Editing a nanobody against an HTH LytTR-type domain-containing protein from Allomuricauda

Target sequence: MTANNNIIVIPEGNRRHFFKSNEIDWIQADKYYVNVYSKKGRTLLRITLKKLMEILPSNFIRTNRSTLVNVNSIRMITKNKVNSTITLNNDMEISISNNYCKDLEELLFV

Starting nanobody (the binder), numbered sequentially along the chain: QVQLQESGGGLVQPGGSLRLSCAASGDLGLVLQMGWYRQAPGHQRELVAVKNVRGGTDYTESVKGRFTISRDNARKMVYLQMNSLKPEDTAVYYCNARILERGGLTYYGYDYWGQGTQVTVSS

The predicted pose of the binder on its target:
Amino acid sequence: MTANNNIIVIPEGNRRHFFKSNEIDWIQADKYYVNVYSKKGRTLLRITLKKLMEILPSNFIRTNRSTLVNVNSIRMITKNKVNSTITLNNDMEISISNNYCKDLEELLFV
Amino acid sequence: QVQLQESGGGLVQPGGSLRLSCAASGDLGLVLQMGWYRQAPGHQRELVAVKNVRGGTDYTESVKGRFTISRDNARKMVYLQMNSLKPEDTAVYYCNARILERGGLTYYGYDYWGQGTQVTVSS
């Protein structure tokens, strides 16, 4: 049982969207919108990734220019020659670029 | 195999302070996140404070301004400084780590928990 039940409030114009922290698995920006992938499914929101990073709790990490991943949703990371692959608990695979992978590795172990 | 061991709990009067320590041992691999959770009798375990790989911290609202999480990466320790303690802070405090352990070319994710340390704040 996860113990992180913080509520994330994401603004969109005059609306507010509510998520439990561990409800969201990953987020992908696409032009002027972001796709929030959670157990509710995909939610399309008009908000920038920059603003979203200001709102999200610290358990979300950036894996490339357009993608955030909940560390609690990571099942495994497989190293590849060009890019590495993050596999989530729901078996979705997300590519992590070399720059972010290097930064993550340097930050992860101390 | 990773082991987490908490220490520093005890009995303290309201308004007092305690510093909890969590020592991590074993093959740590890549530590994505470390933190503190607590569980009072009759309640579910709740987040207290977490520090992730990017240095960010999150606190539950009831402890903001009173508790501080910190890490000593060289010694593989995480600490929780608890000031201005209140009776409602009474609970068993657990250290938690989300760790990626290497198996060949793949890192596998695991959650590790300590056994807990009792904090009692009584008048």
């Amino acid at each position: 049982m996860t113990a992180n039940n913080n509520i994330i409030v994401i603004p969109e114009g005059n609306r507010r969207h509510f998520f439990k922290s561990n409800e969201i698995d990953w987020i992908q920006a696409d032009k002027y919108y972001v796709n929030v992938y959670s157990k509710k499914g995909r939610t399309l929101l008009r908000i920038t990734l920059k603003k979203l990073m200001e709102i999200l709790p610290s358990n979300f990490i950036r894996t490339n220019r357009s993608t955030l991943v909940n560390v609690n949703s990571i099942r495994m990371i497989t190293k590849n020659k060009v890019n590495s692959t993050i596999t989530l608990n729901n078996d979705m695979e997300i590519s992590i670029s070399n720059n972010y992978c290097k930064d993550l590795e340097e930050l992860l172990f101390v | 195999q990773v082991q987490l061991q908490e220490s520093g709990g005890g009995l303290v009067q309201p308004g007092g302070s305690l510093r909890l320590s969590c020592a991590a041992s074993g093959d740590l691999g890549l530590v994505l996140q470390m933190g503190w959770y607590r569980q009072a009798p009759g309640h579910q375990r709740e987040l207290v404070a977490v520090k992730n790989v990017r240095g960010g911290t999150d606190y539950t609202e009831s402890v903001k301004g009173r508790f501080t999480i910190s890490r000593d990466n060289a010694r593989k320790m995480v600490y929780l400084q608890m000031n201005s303690l209140k009776p409602e802070d009474t609970a068993v405090y657990y250290c938690n780590a989300r760790i990626l352990e290497r198996g060949g070319l793949t890192y596998y994710g695991y959650d590790y928990w300590g056994q807990g340390t009792q904090v009692t704040v009584s008048s």

All structures here are computer models of binder and target together, and every outcome is a prediction drawn from them, not a measurement.

1. The first candidate changes V to Y at framework-adjacent CDR2 position 50 and D to G at CDR2 position 58. V50 has no steady target contact, while D58 hydrogen-bonds to target S58, including its backbone. The candidate comes out far behind the starting design in the prediction and has no reliable pose. Glycine cannot supply aspartate's side-chain bonds, and tyrosine may crowd its surroundings, so either edit could be responsible.

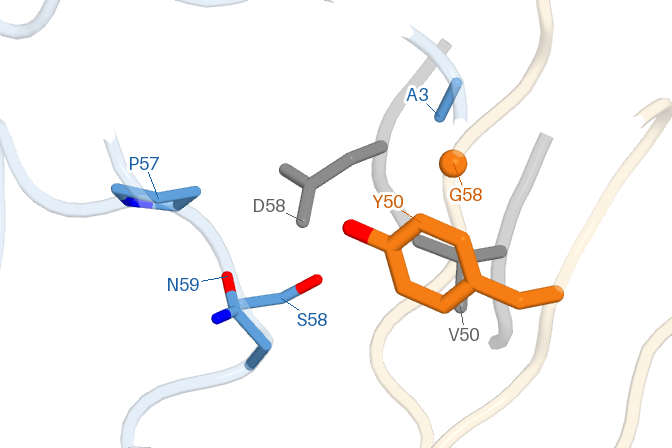
Binder edits D to G at 58 and V to Y at 50 near target A3, P57, S58 and N59, with old side chains gray, new ones orange and target residues blue. In every panel, a dashed line is a polar contact in that particular model; the text counts only contacts that most of the models share.

2. Next come L to A at position 30 in CDR1 and G to A at position 109 in CDR3. L30 rests against target L108, and G109 pairs backbone to backbone with target R75. The predicted effect is positive, making this the best design so far. A30 touches target L107 as well as L108, while A109 keeps the pairing and adds packing against R75. A smaller residue at 30 may let CDR1 settle closer, and alanine suits a strand better than flexible glycine, but their contributions cannot be separated.

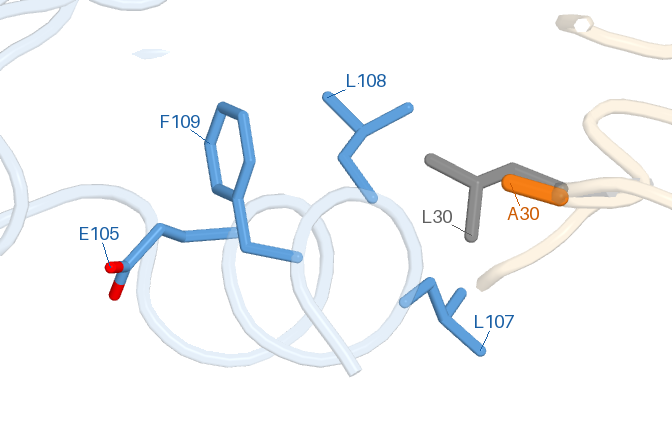
Binder edit L to A at 30 beside target E105, L107, L108 and F109.

3. In CDR3, L becomes W at position 100 and Y becomes H at position 108. L100 lies against target I77 and L108, and binder Y108 against target M76. This candidate ranks much lower, with no dependable pose, and is dropped. Tryptophan may be too large for the space leucine fills, and histidine offers methionine a smaller, more polar ring.

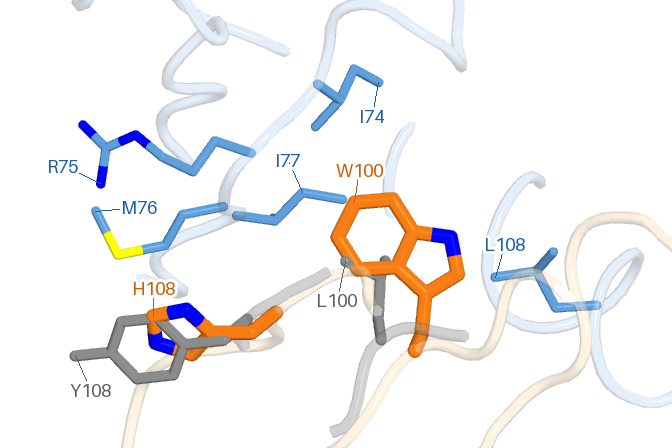
Binder edits L to W at 100 and Y to H at 108 near target I74, R75, M76, I77 and L108.

4. A single edit, A to K at position 109, replaces the alanine that pairs with and leans on target R75. The ranking is essentially unchanged, so alanine stays. The lysine preserves the pairing and hydrogen-bonds to the backbone of target N72 and I74, but binder R98 loses its contacts with target V71 and N72. The lysine and arginine may be competing for the same stretch of backbone, so gains and losses cancel.

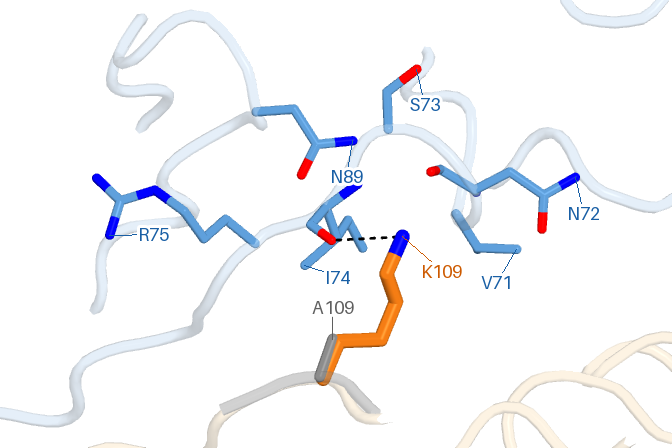
Binder edit A to K at 109 near target V71, N72, I74 and R75.

5. This candidate combines A to L at position 30 with G to S at 103 and Y to T at 107, both in CDR3. A30 touches target L107 and L108, and G103 has no lasting contact. Binder Y107 pairs with the backbone of target I77 and both packs against and hydrogen-bonds to target L108. The predicted effect is strongly negative, and none of the edits is kept. T107 retains only the pairing, L30 trades target L107 for F109, and S103 stays uninvolved. Binder L100 loses target I77 and binder T106 loses its bond to target T78, suggesting a loosened CDR3.

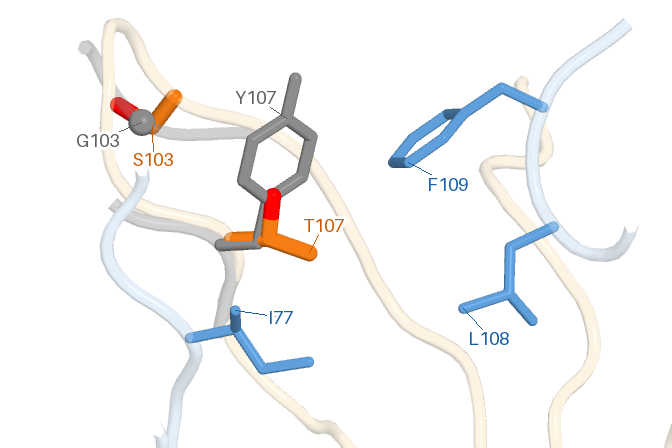
Binder edits Y to T at 107 and G to S at 103, with target I77, L108 and F109.

6. Here the edit is G to S at CDR2 position 56, where glycine only grazes target S58. The candidate comes out level in the prediction and is not adopted. Serine also just brushes S58, so its hydroxyl seems to find no partner on the target.

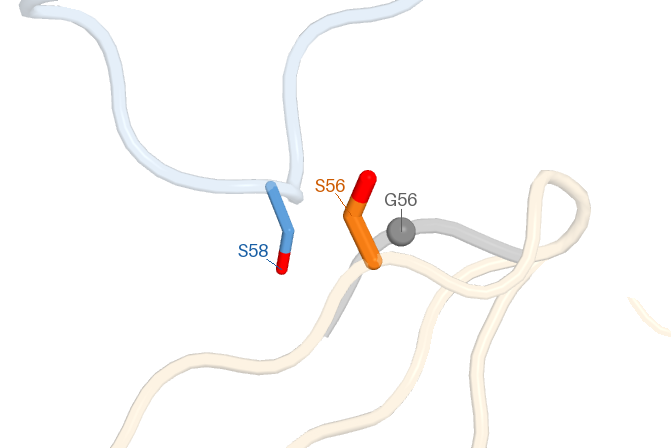
Binder edit G to S at 56 beside target S58.

7. CDR3 receives E to R at position 101, L to D at 105 and Y to R at 107. E101 has no steady contact, L105 pairs with the backbone of target K79, and Y107 holds target I77 and L108 as before. The candidate ranks higher and becomes the best design so far. Both backbone pairings survive, but R107 gives up the L108 contacts and R101 touches nothing consistently. The contacts do not explain the gain, though an aspartate near target K79 could be electrostatically favorable.

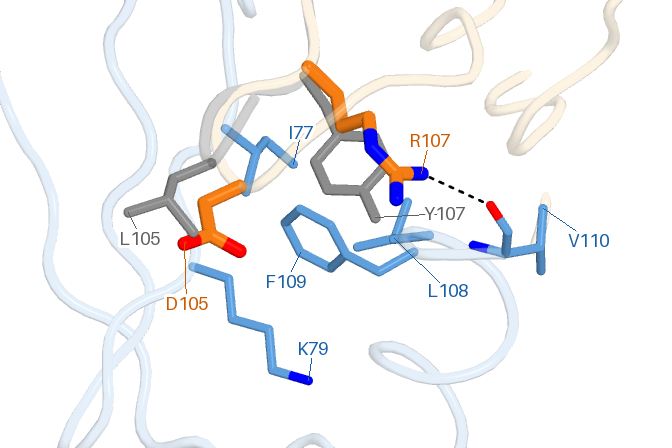
Binder edits Y to R at 107 and L to D at 105 near target I77, K79, L108, F109 and V110.

8. Also in CDR3, R changes to E at position 98 and T to N at 106. R98 hydrogen-bonds to the backbone of target V71 and I74 and lies against N72, while T106 touches target M76 and bonds to T78. The pair is predicted to destabilize the complex severely, leaves its pose uncertain and is discarded. Glutamate cannot donate hydrogen bonds to backbone carbonyls as arginine does, and asparagine lacks threonine's strand-favoring branched shape. Both could matter.

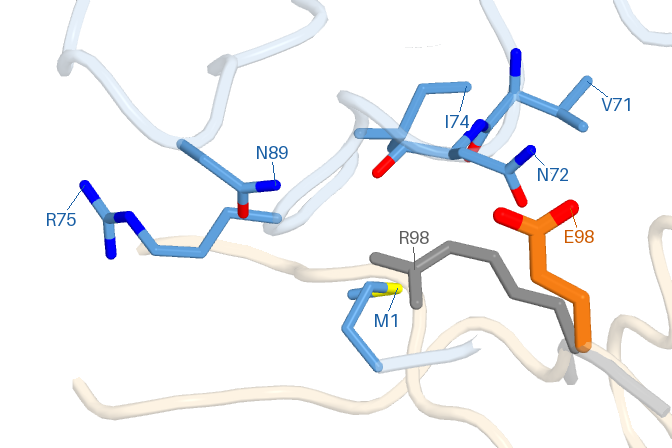
Binder edit R to E at 98, laid onto the earlier design's pose, near target V71, N72, I74 and R75.

9. The next edit is N to Y at CDR2 position 52. The asparagine hydrogen-bonds to the backbone of target S58 and sits against S58 and I61. The candidate comes out behind in the prediction, so N52 stays. The binder shifts, with Y52 bonding to target N22 and touching N59 and N72, while binder R54 loses its bond to target R62. The ring probably cannot fit where the short amide sits, and its new contacts do not appear to repay the displacement.

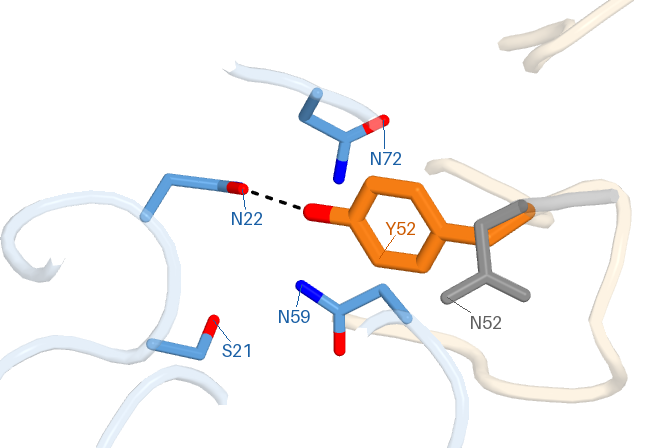
Binder edit N to Y at 52, with the old binder laid onto the new pose, near target S21, N22, N59 and N72.

10. Changing T to A at position 106 removes the side chain that touches target M76 and hydrogen-bonds to T78. This ranks lower, and threonine is retained. Alanine hardly reaches the target, and neighboring binder D105 loses its backbone pairing with target K79. Threonine therefore seems to help secure this end of the paired strands.

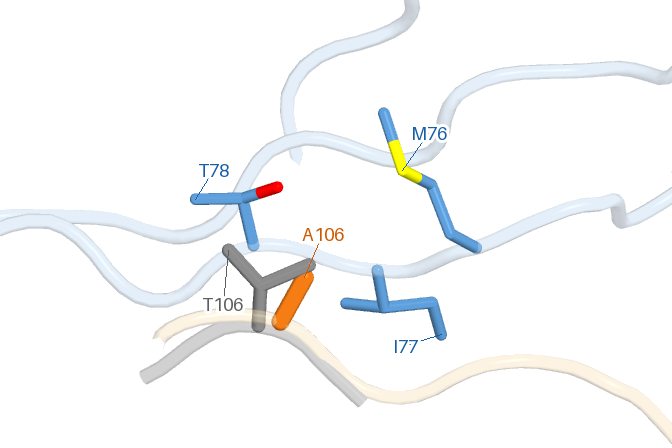
Binder edit T to A at 106 beside target M76, I77 and T78.

11. Aromatic rings enter through R to W at position 98 and R to F at 107. R98 bonds to the backbone of target V71 and I74, and R107 pairs with target I77. In the prediction the candidate falls far behind, so both arginines remain. F107 keeps the pairing and touches target K79, whereas W98 contacts only target N72. Losing the backbone bonds of R98 is the likelier cause, although that edit is not tested alone.

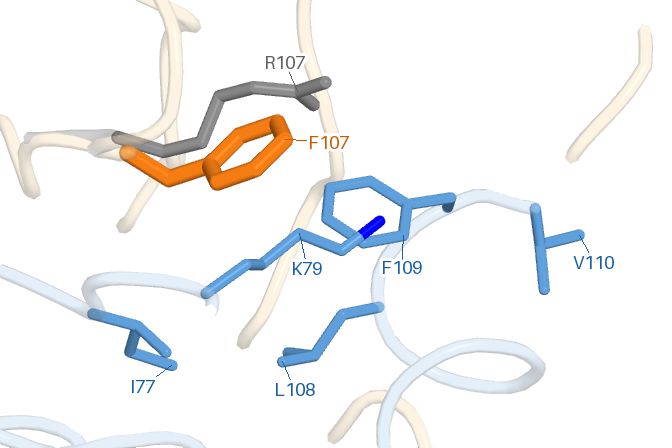
Binder edit R to F at 107 near target I77, K79, L108, F109 and V110.

12. This candidate makes the edits A to L at position 30, Y to S at 108 and A to G at 109. A30 touches target L108, binder Y108 covers target M76, and A109 touches target I74 and pairs with R75. It ranks far lower, yields no trustworthy pose and is set aside. It reverses the earlier favorable pair of edits and also removes the ring from M76, so the loss may have several sources.

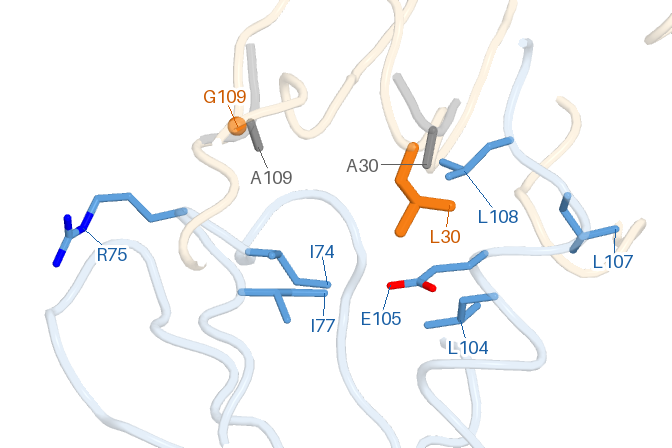
Binder edits A to L at 30 and A to G at 109, with target I74, R75, I77, L107 and L108.

13. Position 100 changes from L to Y, replacing the leucine that rests on target I77. The predicted effect is large and negative, so leucine stays. Y100 leaves I77 for target I74 and L108, and binder Q33 and R54 lose contacts with target V71 and R62, respectively. Together with the earlier tryptophan candidate, this suggests a hydrophobic site that suits a compact aliphatic side chain better than a large ring.

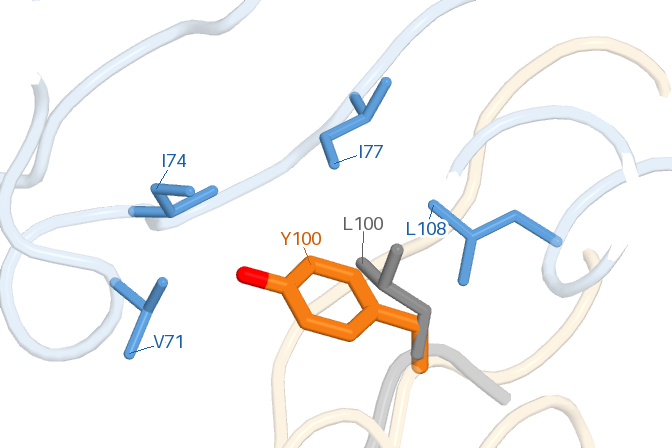
Binder edit L to Y at 100 among target V71, I74, I77 and L108.

14. The edit D to T at position 58 replaces an aspartate that lies against target P57 and S58 and hydrogen-bonds to S58. It is predicted to destabilize the complex greatly, with no convincing pose, and is not kept. Threonine is polar but lacks aspartate's charge and reach. This isolated edit suggests that the carboxylate matters, consistent with the earlier glycine candidate.

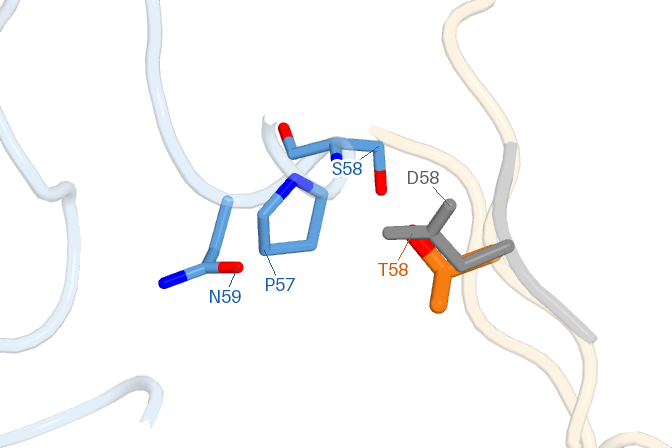
Binder edit D to T at 58, laid onto the earlier design's pose, beside target P57, S58 and N59.

15. CDR1 takes A to F at position 30 and Q to Y at 33, residues that touch target L108 and V71, respectively. The candidate ranks lower and is not carried forward. Both rings maintain those contacts, and Y33 adds a hydrogen bond to target N72. However, binder R54 loses its bond to target R62 and its salt bridge with target D103, so the added bulk may disturb neighboring CDR2.

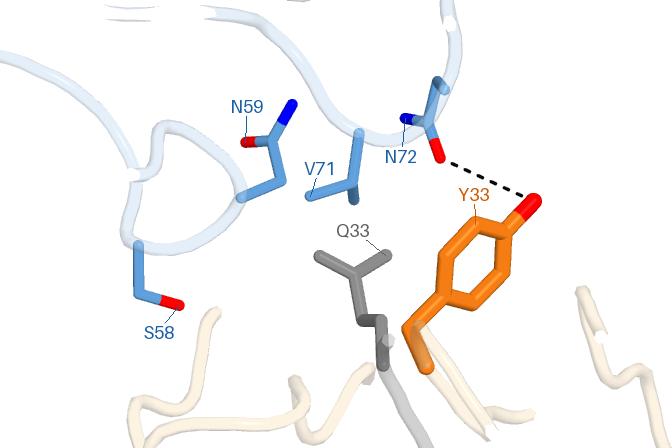
Binder edit Q to Y at 33 near target S58, N59, V71 and N72.

16. Now G becomes A at CDR1 position 29 and D becomes P at CDR3 position 105. G29 skims target V110, and D105 pairs with the backbone of target K79. The predicted effect is negative, and neither edit stays. Both positions keep their contacts, though binder R54 again loses its salt bridge with target D103. Reduced loop flexibility or the missing charge near K79 could contribute, but the contacts do not settle it.

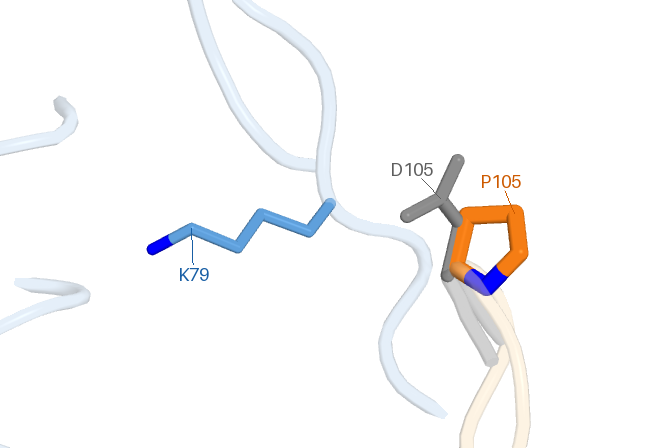
Binder edit D to P at 105 beside target K79.

17. G to S at position 56 returns, now in a design carrying R101, D105 and R107. As before, the glycine makes only glancing contact with target S58. The candidate comes out ahead in the prediction and becomes the best design so far. Serine still scarcely touches S58, so the contacts offer no explanation. Since the same edit was neutral earlier, the gain may depend on the surrounding sequence or reflect variation between predictions.

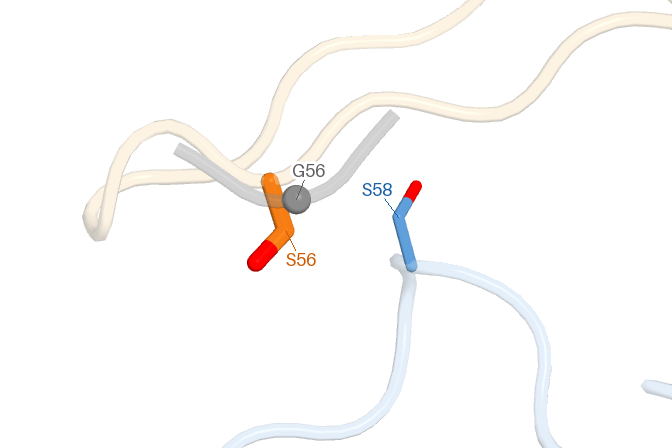
Binder edit G to S at 56 next to target S58.

That candidate is the best overall. It ranks far higher than the start and has a confidently modeled interface, carrying L to A at 30, G to S at 56, E to R at 101, L to D at 105, Y to R at 107 and G to A at 109.

Final sequence: QVQLQESGGGLVQPGGSLRLSCAASGDLGAVLQMGWYRQAPGHQRELVAVKNVRGSTDYTESVKGRFTISRDNARKMVYLQMNSLKPEDTAVYYCNARILRRGGDTRYAYDYWGQGTQVTVSS

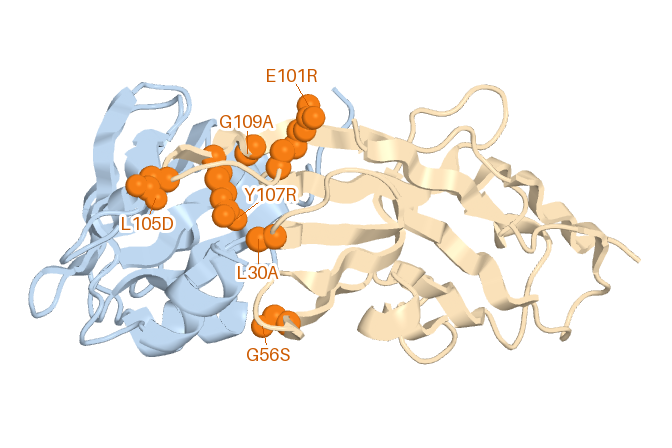
The whole final complex, with the target pale blue, the binder pale orange and side chains that differ from the start as orange spheres.

The predictions favor a CDR3 that runs alongside the target's R75 to K79 strand, with binder positions 105, 107 and 109 pairing backbone to backbone with target K79, I77 and R75. Side chains there have some freedom, and the best design uses aspartate, arginine and alanine. Between them, binder T106 supplies a hydroxyl for target T78, and binder Y108 lays a ring on target M76, though Y108 is never changed alone.

The target's hydrophobic patch at I77, L107 and L108 appears to want modest nonpolar partners: leucine at binder position 100, the unedited valine at 53 and probably alanine at 30. The favored polar contacts are binder R98, donating hydrogen bonds to the backbone of target V71 and I74, and the short side chains of binder N52 and D58 around target S58.

The predictions argue against large rings at binder positions 52 and 100, shortening T106 and replacing D58. On evidence from combined edits, they also disfavor replacing R98 or enlarging position 30. New contacts are not enough in these models when they displace the ones already holding the binder in place.